A valine on a surface helix of the target, S-adenosylmethionine decarboxylase from Bacteroidota, offers a hydrophobic foothold among polar and acidic neighbours. The binder that covers it is a helical minibinder of 77 residues. All structures and binding outcomes here are computed, and none has been measured.

Target sequence: MHDYNPGLHIVSTFKYTITDQLDAQHCRLHFDKIISATGLHKVGEVYHEFDTGGFTAVICLTESHISIHTWPEHGLATFDVFLSNFNENNSEKAREIYNSTLVFFDATETNKQEIMR

Starting binder: GFEELKKEFLDAMEASQKVHEEVKKDPGLAQEYLENMEKRQESFEEKAKAFKNNGLAEVQLEAFKLMVRRAKRIANQ

Co-folded model of the target and the binder:
């Protein structure tokens, strides 16, 4: 049996300006690219677009997840990256996913916490 | 090495995060930030050549291009 190693959970709210490049489809392409580039494995996902232009997404990884919820009418998103450290140290990968996504959205953080759990 | 490349990306991201507020306070800084970000991209691209076919380096290079595009947009406002 393993001793449990807490994973890194990055949670944030950020502000951004909506463009045609920030819909659910482009966000899916971004997440698929960074998940592949960091050697993680996607096991399932839900993306749901709202008629008002926002979307919600939850991406399930082997023992981890990514989630995002956007409100373009407020220029706001909530964003979660959790990667397990149970089998190997993934904390740097979590920060890489987080940082690349903020750049993808051209975002400004308004609140951020890193939690080990 | 690759760690140096990742550090250059993080440093550029940090600079990019604060440019909007600093330019609001002093619009004369916009061109200086653009030139700085262009220099950072040039350095990053050169070092990234050693990591051809590395998927993370490719993602970071594309993100760098987005950060420079933002700096250009700010400088043109």
């Amino acid at each position: 049996m393993h001793d449990y190693n807490p994973g890194l959970h990055i949670v944030s709210t950020f502000k951004y300006t909506i463009t045609d490049q920030l819909d659910a489809q482009h966000c899916r392409l971004h997440f698929d690219k960074i998940i592949s580039a960091t050697g993680l494995h996607k096991v399932g996902e839900v993306y749901h677009e709202f008629d008002t232009g926002g979307f919600t997404a939850v991406i399930c990884l082997t023992e981890s997840h990514i989630s995002i919820h956007t409100w373009p009418e407020h220029g706001l998103a909530t964003f979660d990256v959790f990667l397990s450290n149970f089998n190997e140290n993934n904390s740097e990968k979590a920060r890489e996913i987080y940082n690349s996504t903020l750049v993808f959205f051209d975002a400004t953080e308004t609140n951020k916490q890193e939690i080990m759990r | 090495g690759f760690e140096e490349l990742k550090k250059e990306f993080l440093d550029a991201m940090e600079a990019s995060q604060k440019v909007h507020e600093e330019v609001k306070k002093d619009p004369g800084l916009a061109q200086e930030y653009l030139e700085n970000m262009e220099k950072r991209q040039e350095s990053f691209e050169e070092k990234a050549k050693a990591f051809k076919n590395n998927g993370l380096a490719e993602v970071q290079l594309e993100a760098f291009k987005l950060m420079v595009r933002r700096a250009k947009r700010i400088a043109n406002q």

That valine is target V103, initially surrounded by binder M13 from helix 1 and A63, L66 and M67 from helix 3. Every replacement is in the binder, and each variant is compared with the parent, the best design so far.

The first variant carries L56I and E62A in helix 3, and predicted binding is essentially unchanged. Isoleucine rests against target E96 as leucine does, and position 62 only grazes target K33 with either side chain. The starting design remains the parent.

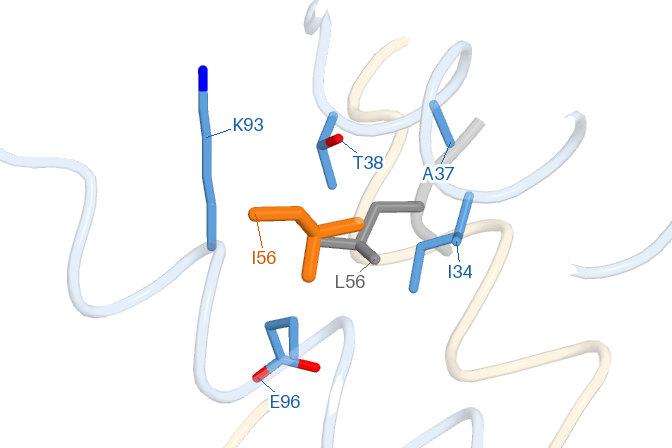
L56I near target E96, with the old side chain gray, the new one orange and target residues blue. The close-ups each come from a single predicted structure, whose polar contacts are dashed; the text counts only contacts that most of the models share.

With M13V and E21K in helix 1, predicted affinity is much higher. The smaller valine keeps target N99 and V103 but gives up L102, while K21 brushes target E109, where a positive charge may be welcome. Target E96 trades a salt bridge with binder K6 for a hydrogen bond with binder Q60. Either replacement could be responsible, and both are carried forward.

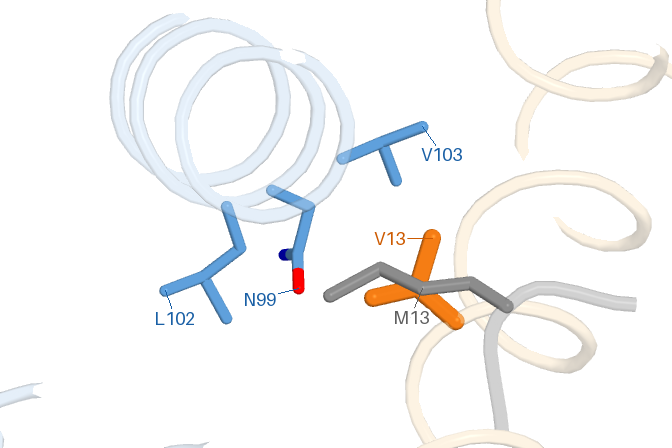
M13V with target N99, L102 and V103.

V59W and R73K, both in helix 3, have a strongly negative predicted effect. In the parent, V59 lies against target K33 and I34, and R73 forms a salt bridge with target D106. The variant cannot be placed reliably, so crowding by tryptophan and lysine's shorter reach are only possible causes.

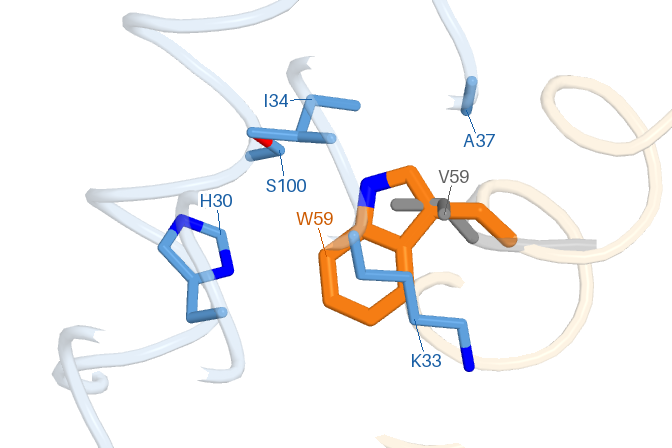
V59W among target K33, I34 and A37.

Pairing V13T with R70M greatly reduces predicted binding and leaves the binder's position uncertain. Threonine brings a hydroxyl to a position facing target N99 and V103. Methionine cannot reproduce R70's salt bridge to target D106 or its hydrogen bonds to target T108 and the A107 backbone.

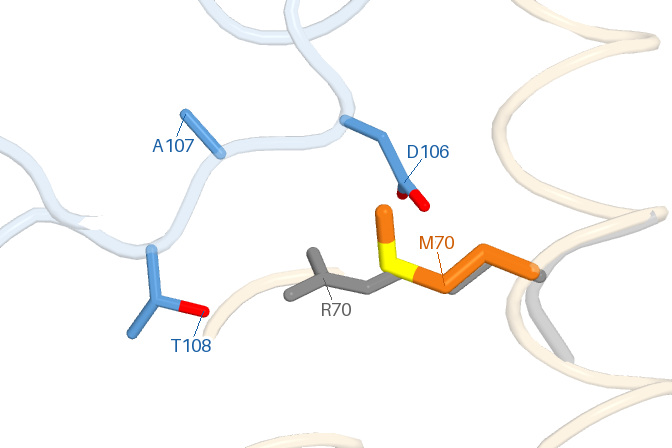
R70M overlaid on the parent's pose, with target D106, A107 and T108.

When A63I and M67I enter helix 3, the modelled interaction gets much weaker. Both isoleucines still meet target V103, and I63 adds target S100, but hydrogen bonds from binder Q17 to the target E109 backbone and from binder R70 to target T108 disappear. The branched side chains may shift how the helices sit.

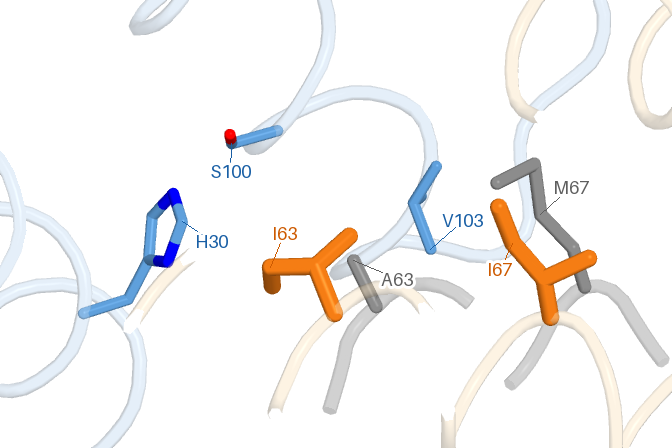
A63I and M67I beside target S100 and V103.

For K21E, L34F and Q60L together, predicted affinity is lower. Position 21 loses its light touch on target E109, leucine cannot keep Q60's hydrogen bond to target E96, and binder V13 slips off target V103. Position 34, in helix 2, makes no lasting target contact in either form.

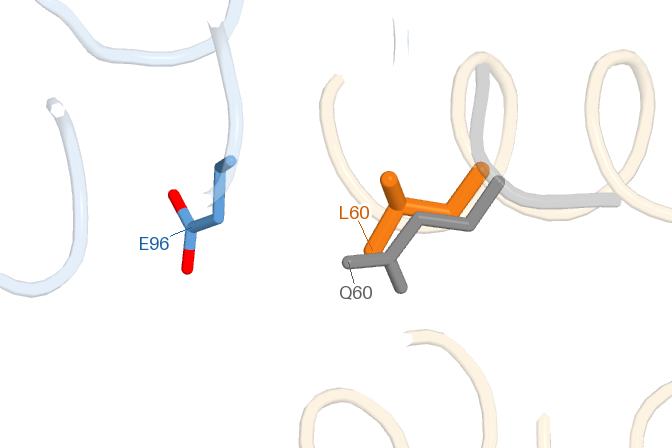
Q60L and target E96.

The predicted effect of V59A with Q60M is strongly negative. The binder adopts another pose, with position 59 moving from target K33 and I34 to H65, and position 60 leaving target E96 to skim V46 and V58. Alanine may be too small to hold the original patch, though the lost hydrogen bond could also matter.

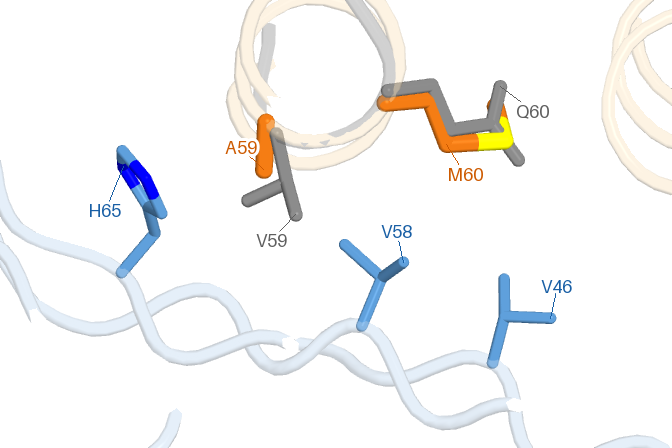
V59A and Q60M near target V46, V58 and H65, with the parent overlaid on the variant's pose.

F9L and R70I sharply reduce predicted binding, and no dependable pose emerges. The parent's F9 ring covers target N99 and S100, which leucine may do less well. Isoleucine at 70 has neither a charge nor side-chain donors for the target loop around D106.

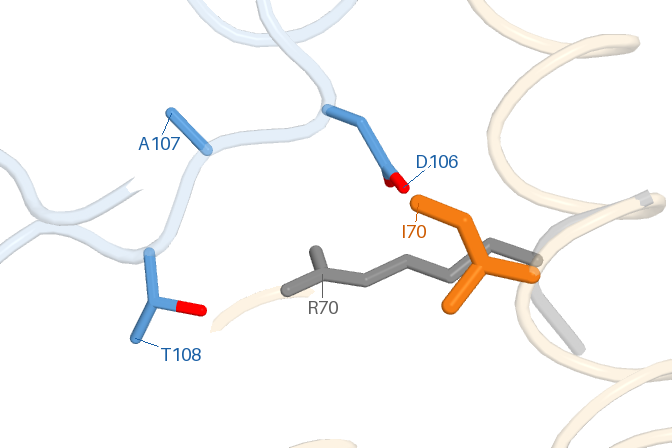
R70I overlaid on the parent's pose, beside target D106, A107 and T108.

Combining K6F, L56Q and A63R gives far lower predicted affinity. The replacements remove a salt bridge to target E92, make the residue lying on target E96 polar, and put a long charged chain where alanine meets target V103. Without a trustworthy pose, their roles remain unclear.

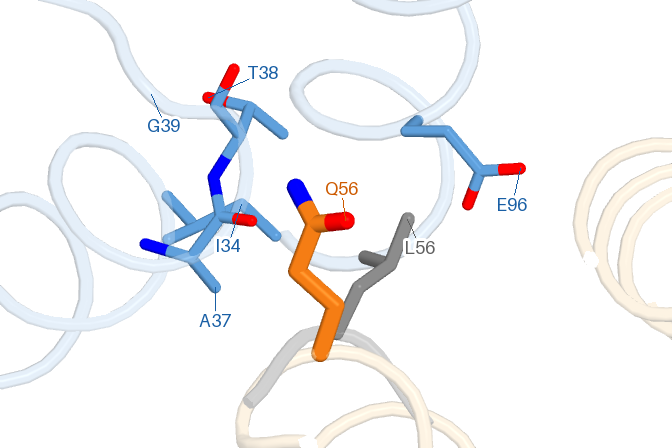
L56Q overlaid on the parent's pose, with target A37, T38 and E96.

With F9V, V13K and Q17N along helix 1, the modelled interaction gets far weaker, and the binder again has no clear placement. Valine offers target N99 and S100 less surface, and lysine brings charge next to target V103. Asparagine may be too short for Q17's hydrogen bonds to the target backbone at A107 and E109.

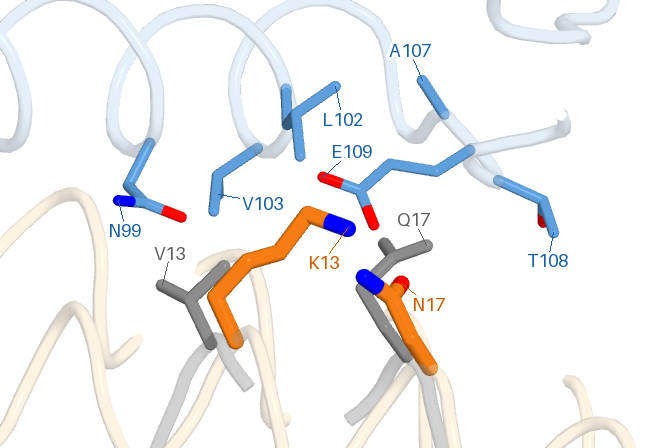
V13K and Q17N overlaid on the parent's pose, with target N99, V103, A107 and E109.

The next variant carries K6Q, L10A and V59I, and predicted binding is improved. Position 6 gives up its salt bridge to target E92, but binder E3 also stops sitting near that like charge. A10 sheds most of leucine's contact with target R95 and N99. I59 holds target K33 and I34 with one more carbon, and binder Q17 gains packing against target E109. The credit cannot be divided, and all three replacements pass to the new parent.

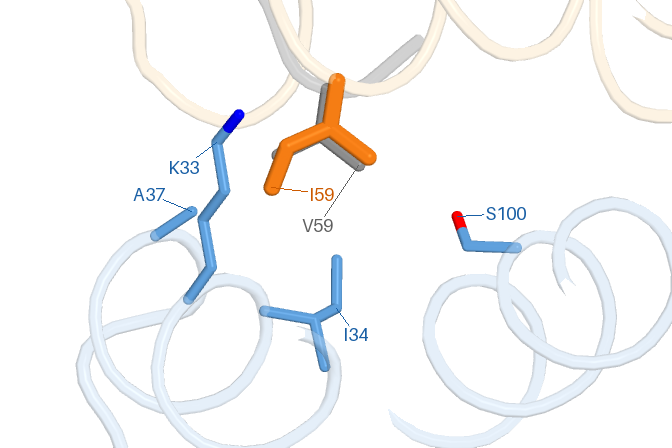
V59I with target K33, I34 and A37.

F9Y with R73M has a negative predicted effect. Tyrosine exchanges packing against target N99 and S100 for a hydrogen bond to S100, and methionine drops the salt bridge to target D106. The new bond apparently does not cover the losses.

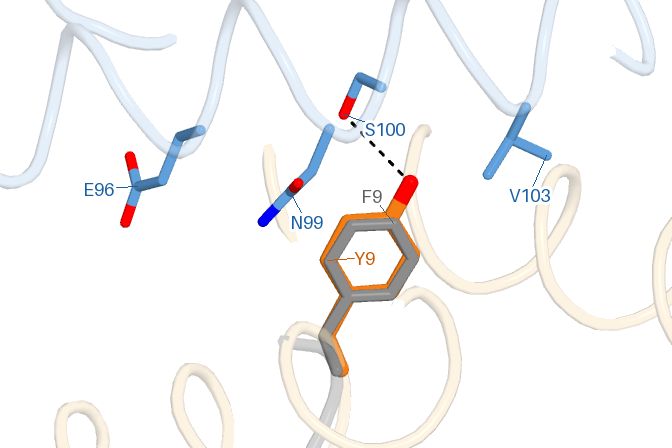
F9Y beside target N99 and S100.

Predicted affinity with Q6L, F9M and L66F is much lower, and the pose is unresolved. Q6 only grazes target E96 in the parent, so likelier causes are removing the ring over target N99 and S100 or adding one against target V103.

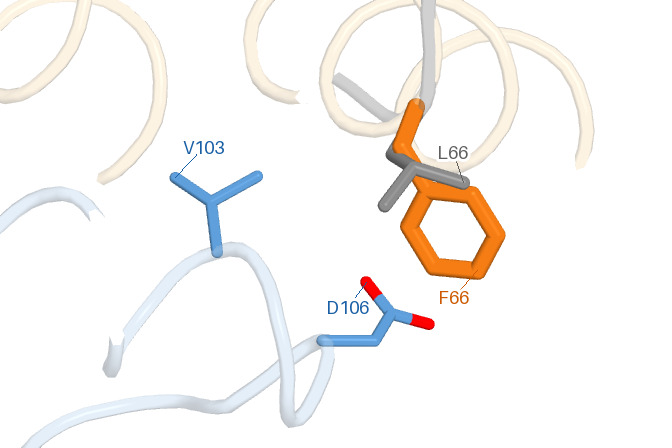
L66F overlaid on the parent's pose, with target V103 and D106.

After G55P and M67L in helix 3, the modelled interaction gets stronger. Proline settles against target A37, which glycine hardly reaches, and may also stiffen the start of the helix. Leucine preserves the contact with target V103, while binder R70 adds a hydrogen bond to the target D106 backbone. The pair is kept.

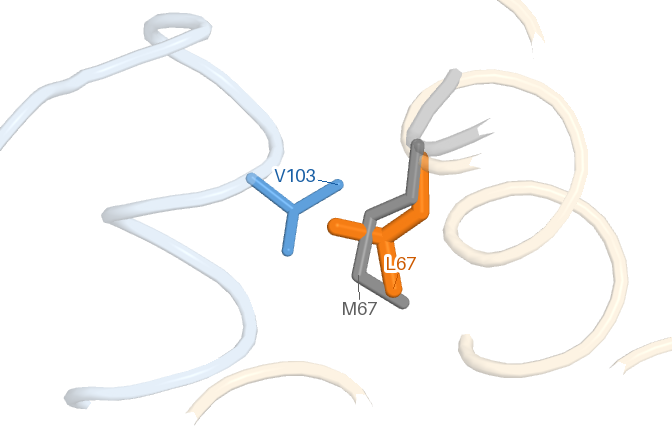
M67L and target V103.

A10F and G28S leave predicted binding about the same. Phenylalanine spreads over target R95, E96 and N99, where alanine just brushes N99, and position 28 in helix 2 stays off the interface. The contacts do not explain why the extra packing brings no gain. Neither replacement is kept.

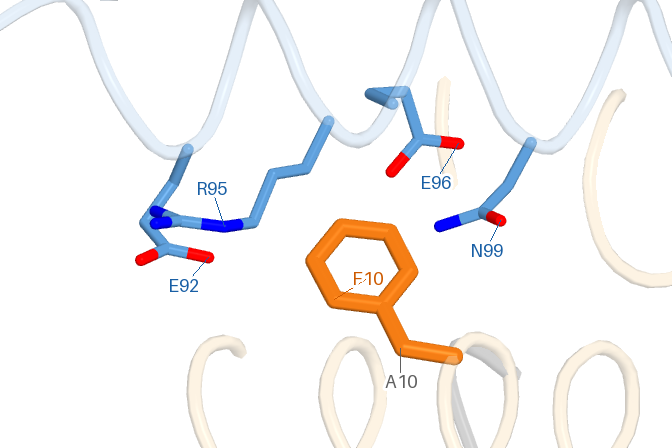
A10F with target R95, E96 and N99.

Introducing A63T and R73E lowers predicted affinity. Threonine still touches target V103, but binder F9 loses target N99 and S100. Glutamate at 73 ends the salt bridge to target D106 and may be repelled by it.

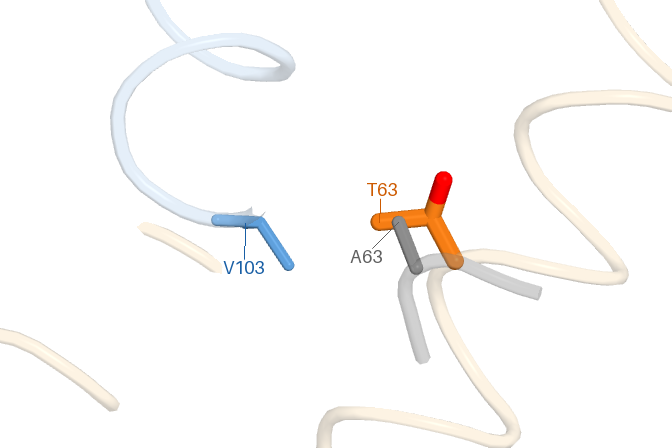
A63T next to target V103.

For Q17V plus R70Q, the predicted effect is strongly negative. Both positions lose their hydrogen bonds to the target stretch from D106 to E109, and the binder relocates, with Q70 against target V46, T56 and V58. This suggests that the original polar contacts help set the pose.

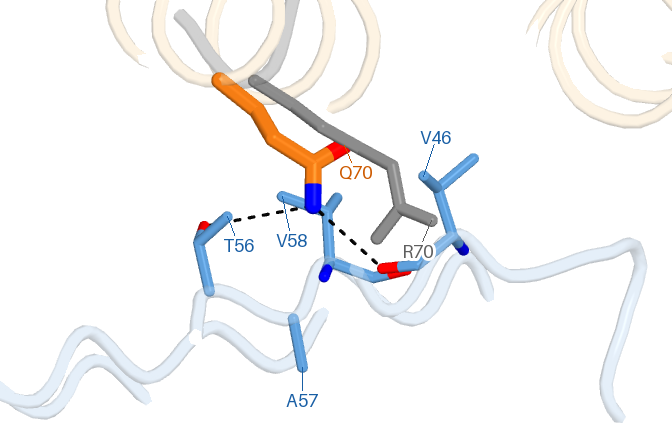
R70Q near target V46, T56 and V58, with the parent overlaid on the variant's pose.

With Q17R and Q60R, predicted binding is greatly reduced. The arginines form salt bridges with target E109 and E96 respectively. However, R17 loses glutamine's bonds to the target backbone and approaches the like charge of target K112, and binder R70 loses its bond to the target D106 backbone. These costs seem to outweigh the new charge pairs.

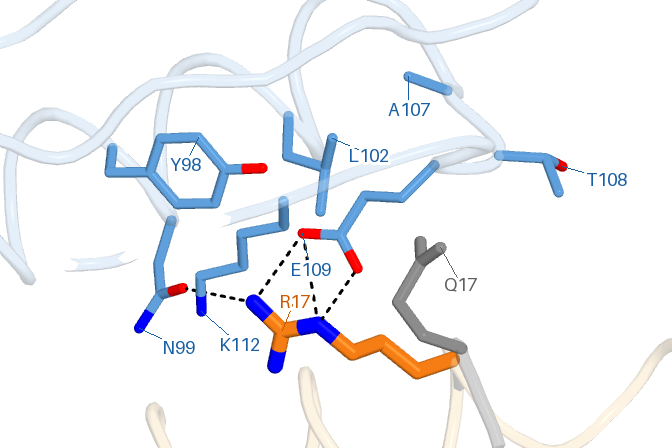
Q17R among target N99, A107, E109 and K112.

The best design overall is the parent formed by G55P and M67L, which also carries K6Q, L10A, M13V, E21K and V59I. Its predicted affinity is much higher than that of the starting binder, and its interface is modelled with confidence.

Final binder: GFEELQKEFADAVEASQKVHKEVKKDPGLAQEYLENMEKRQESFEEKAKAFKNNPLAEIQLEAFKLLVRRAKRIANQ

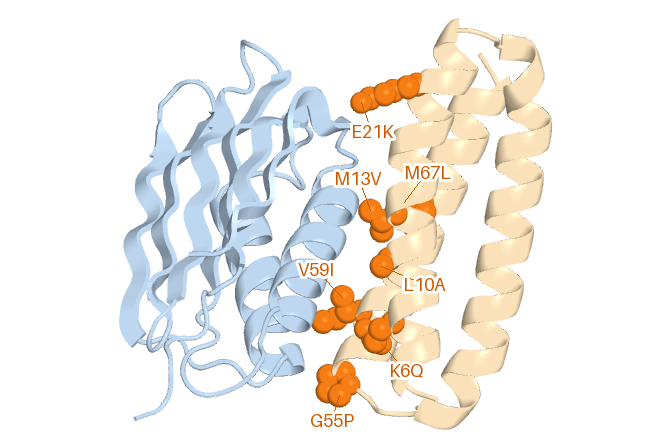
The final complex, with the target pale blue, the binder pale orange and side chains that differ from the start as orange spheres.

The predictions favor a closely fitted hydrophobic centre with polar anchors beside it, although replacements come in groups and individual preferences are inferred. Target V103 suits a small residue at binder position 63 and leucines at 66 and 67. Binder F9 supplies a nonpolar ring over target N99 and S100, with a compact valine at 13 alongside. A mid-sized aliphatic residue at 59 fits target K33 and I34, and binder P55 and L56 extend the contact to target A37 and T38. For the anchors, the predictions favor glutamine at 17 for the target backbone at A107 and E109, and arginines at 70 and 73 for target D106.

Every variant that alters one of those anchors has lower predicted affinity, even when new salt bridges form. The predictions also argue against enlarging position 63, replacing F9, making position 13 polar, or putting a very small or very large side chain at 59.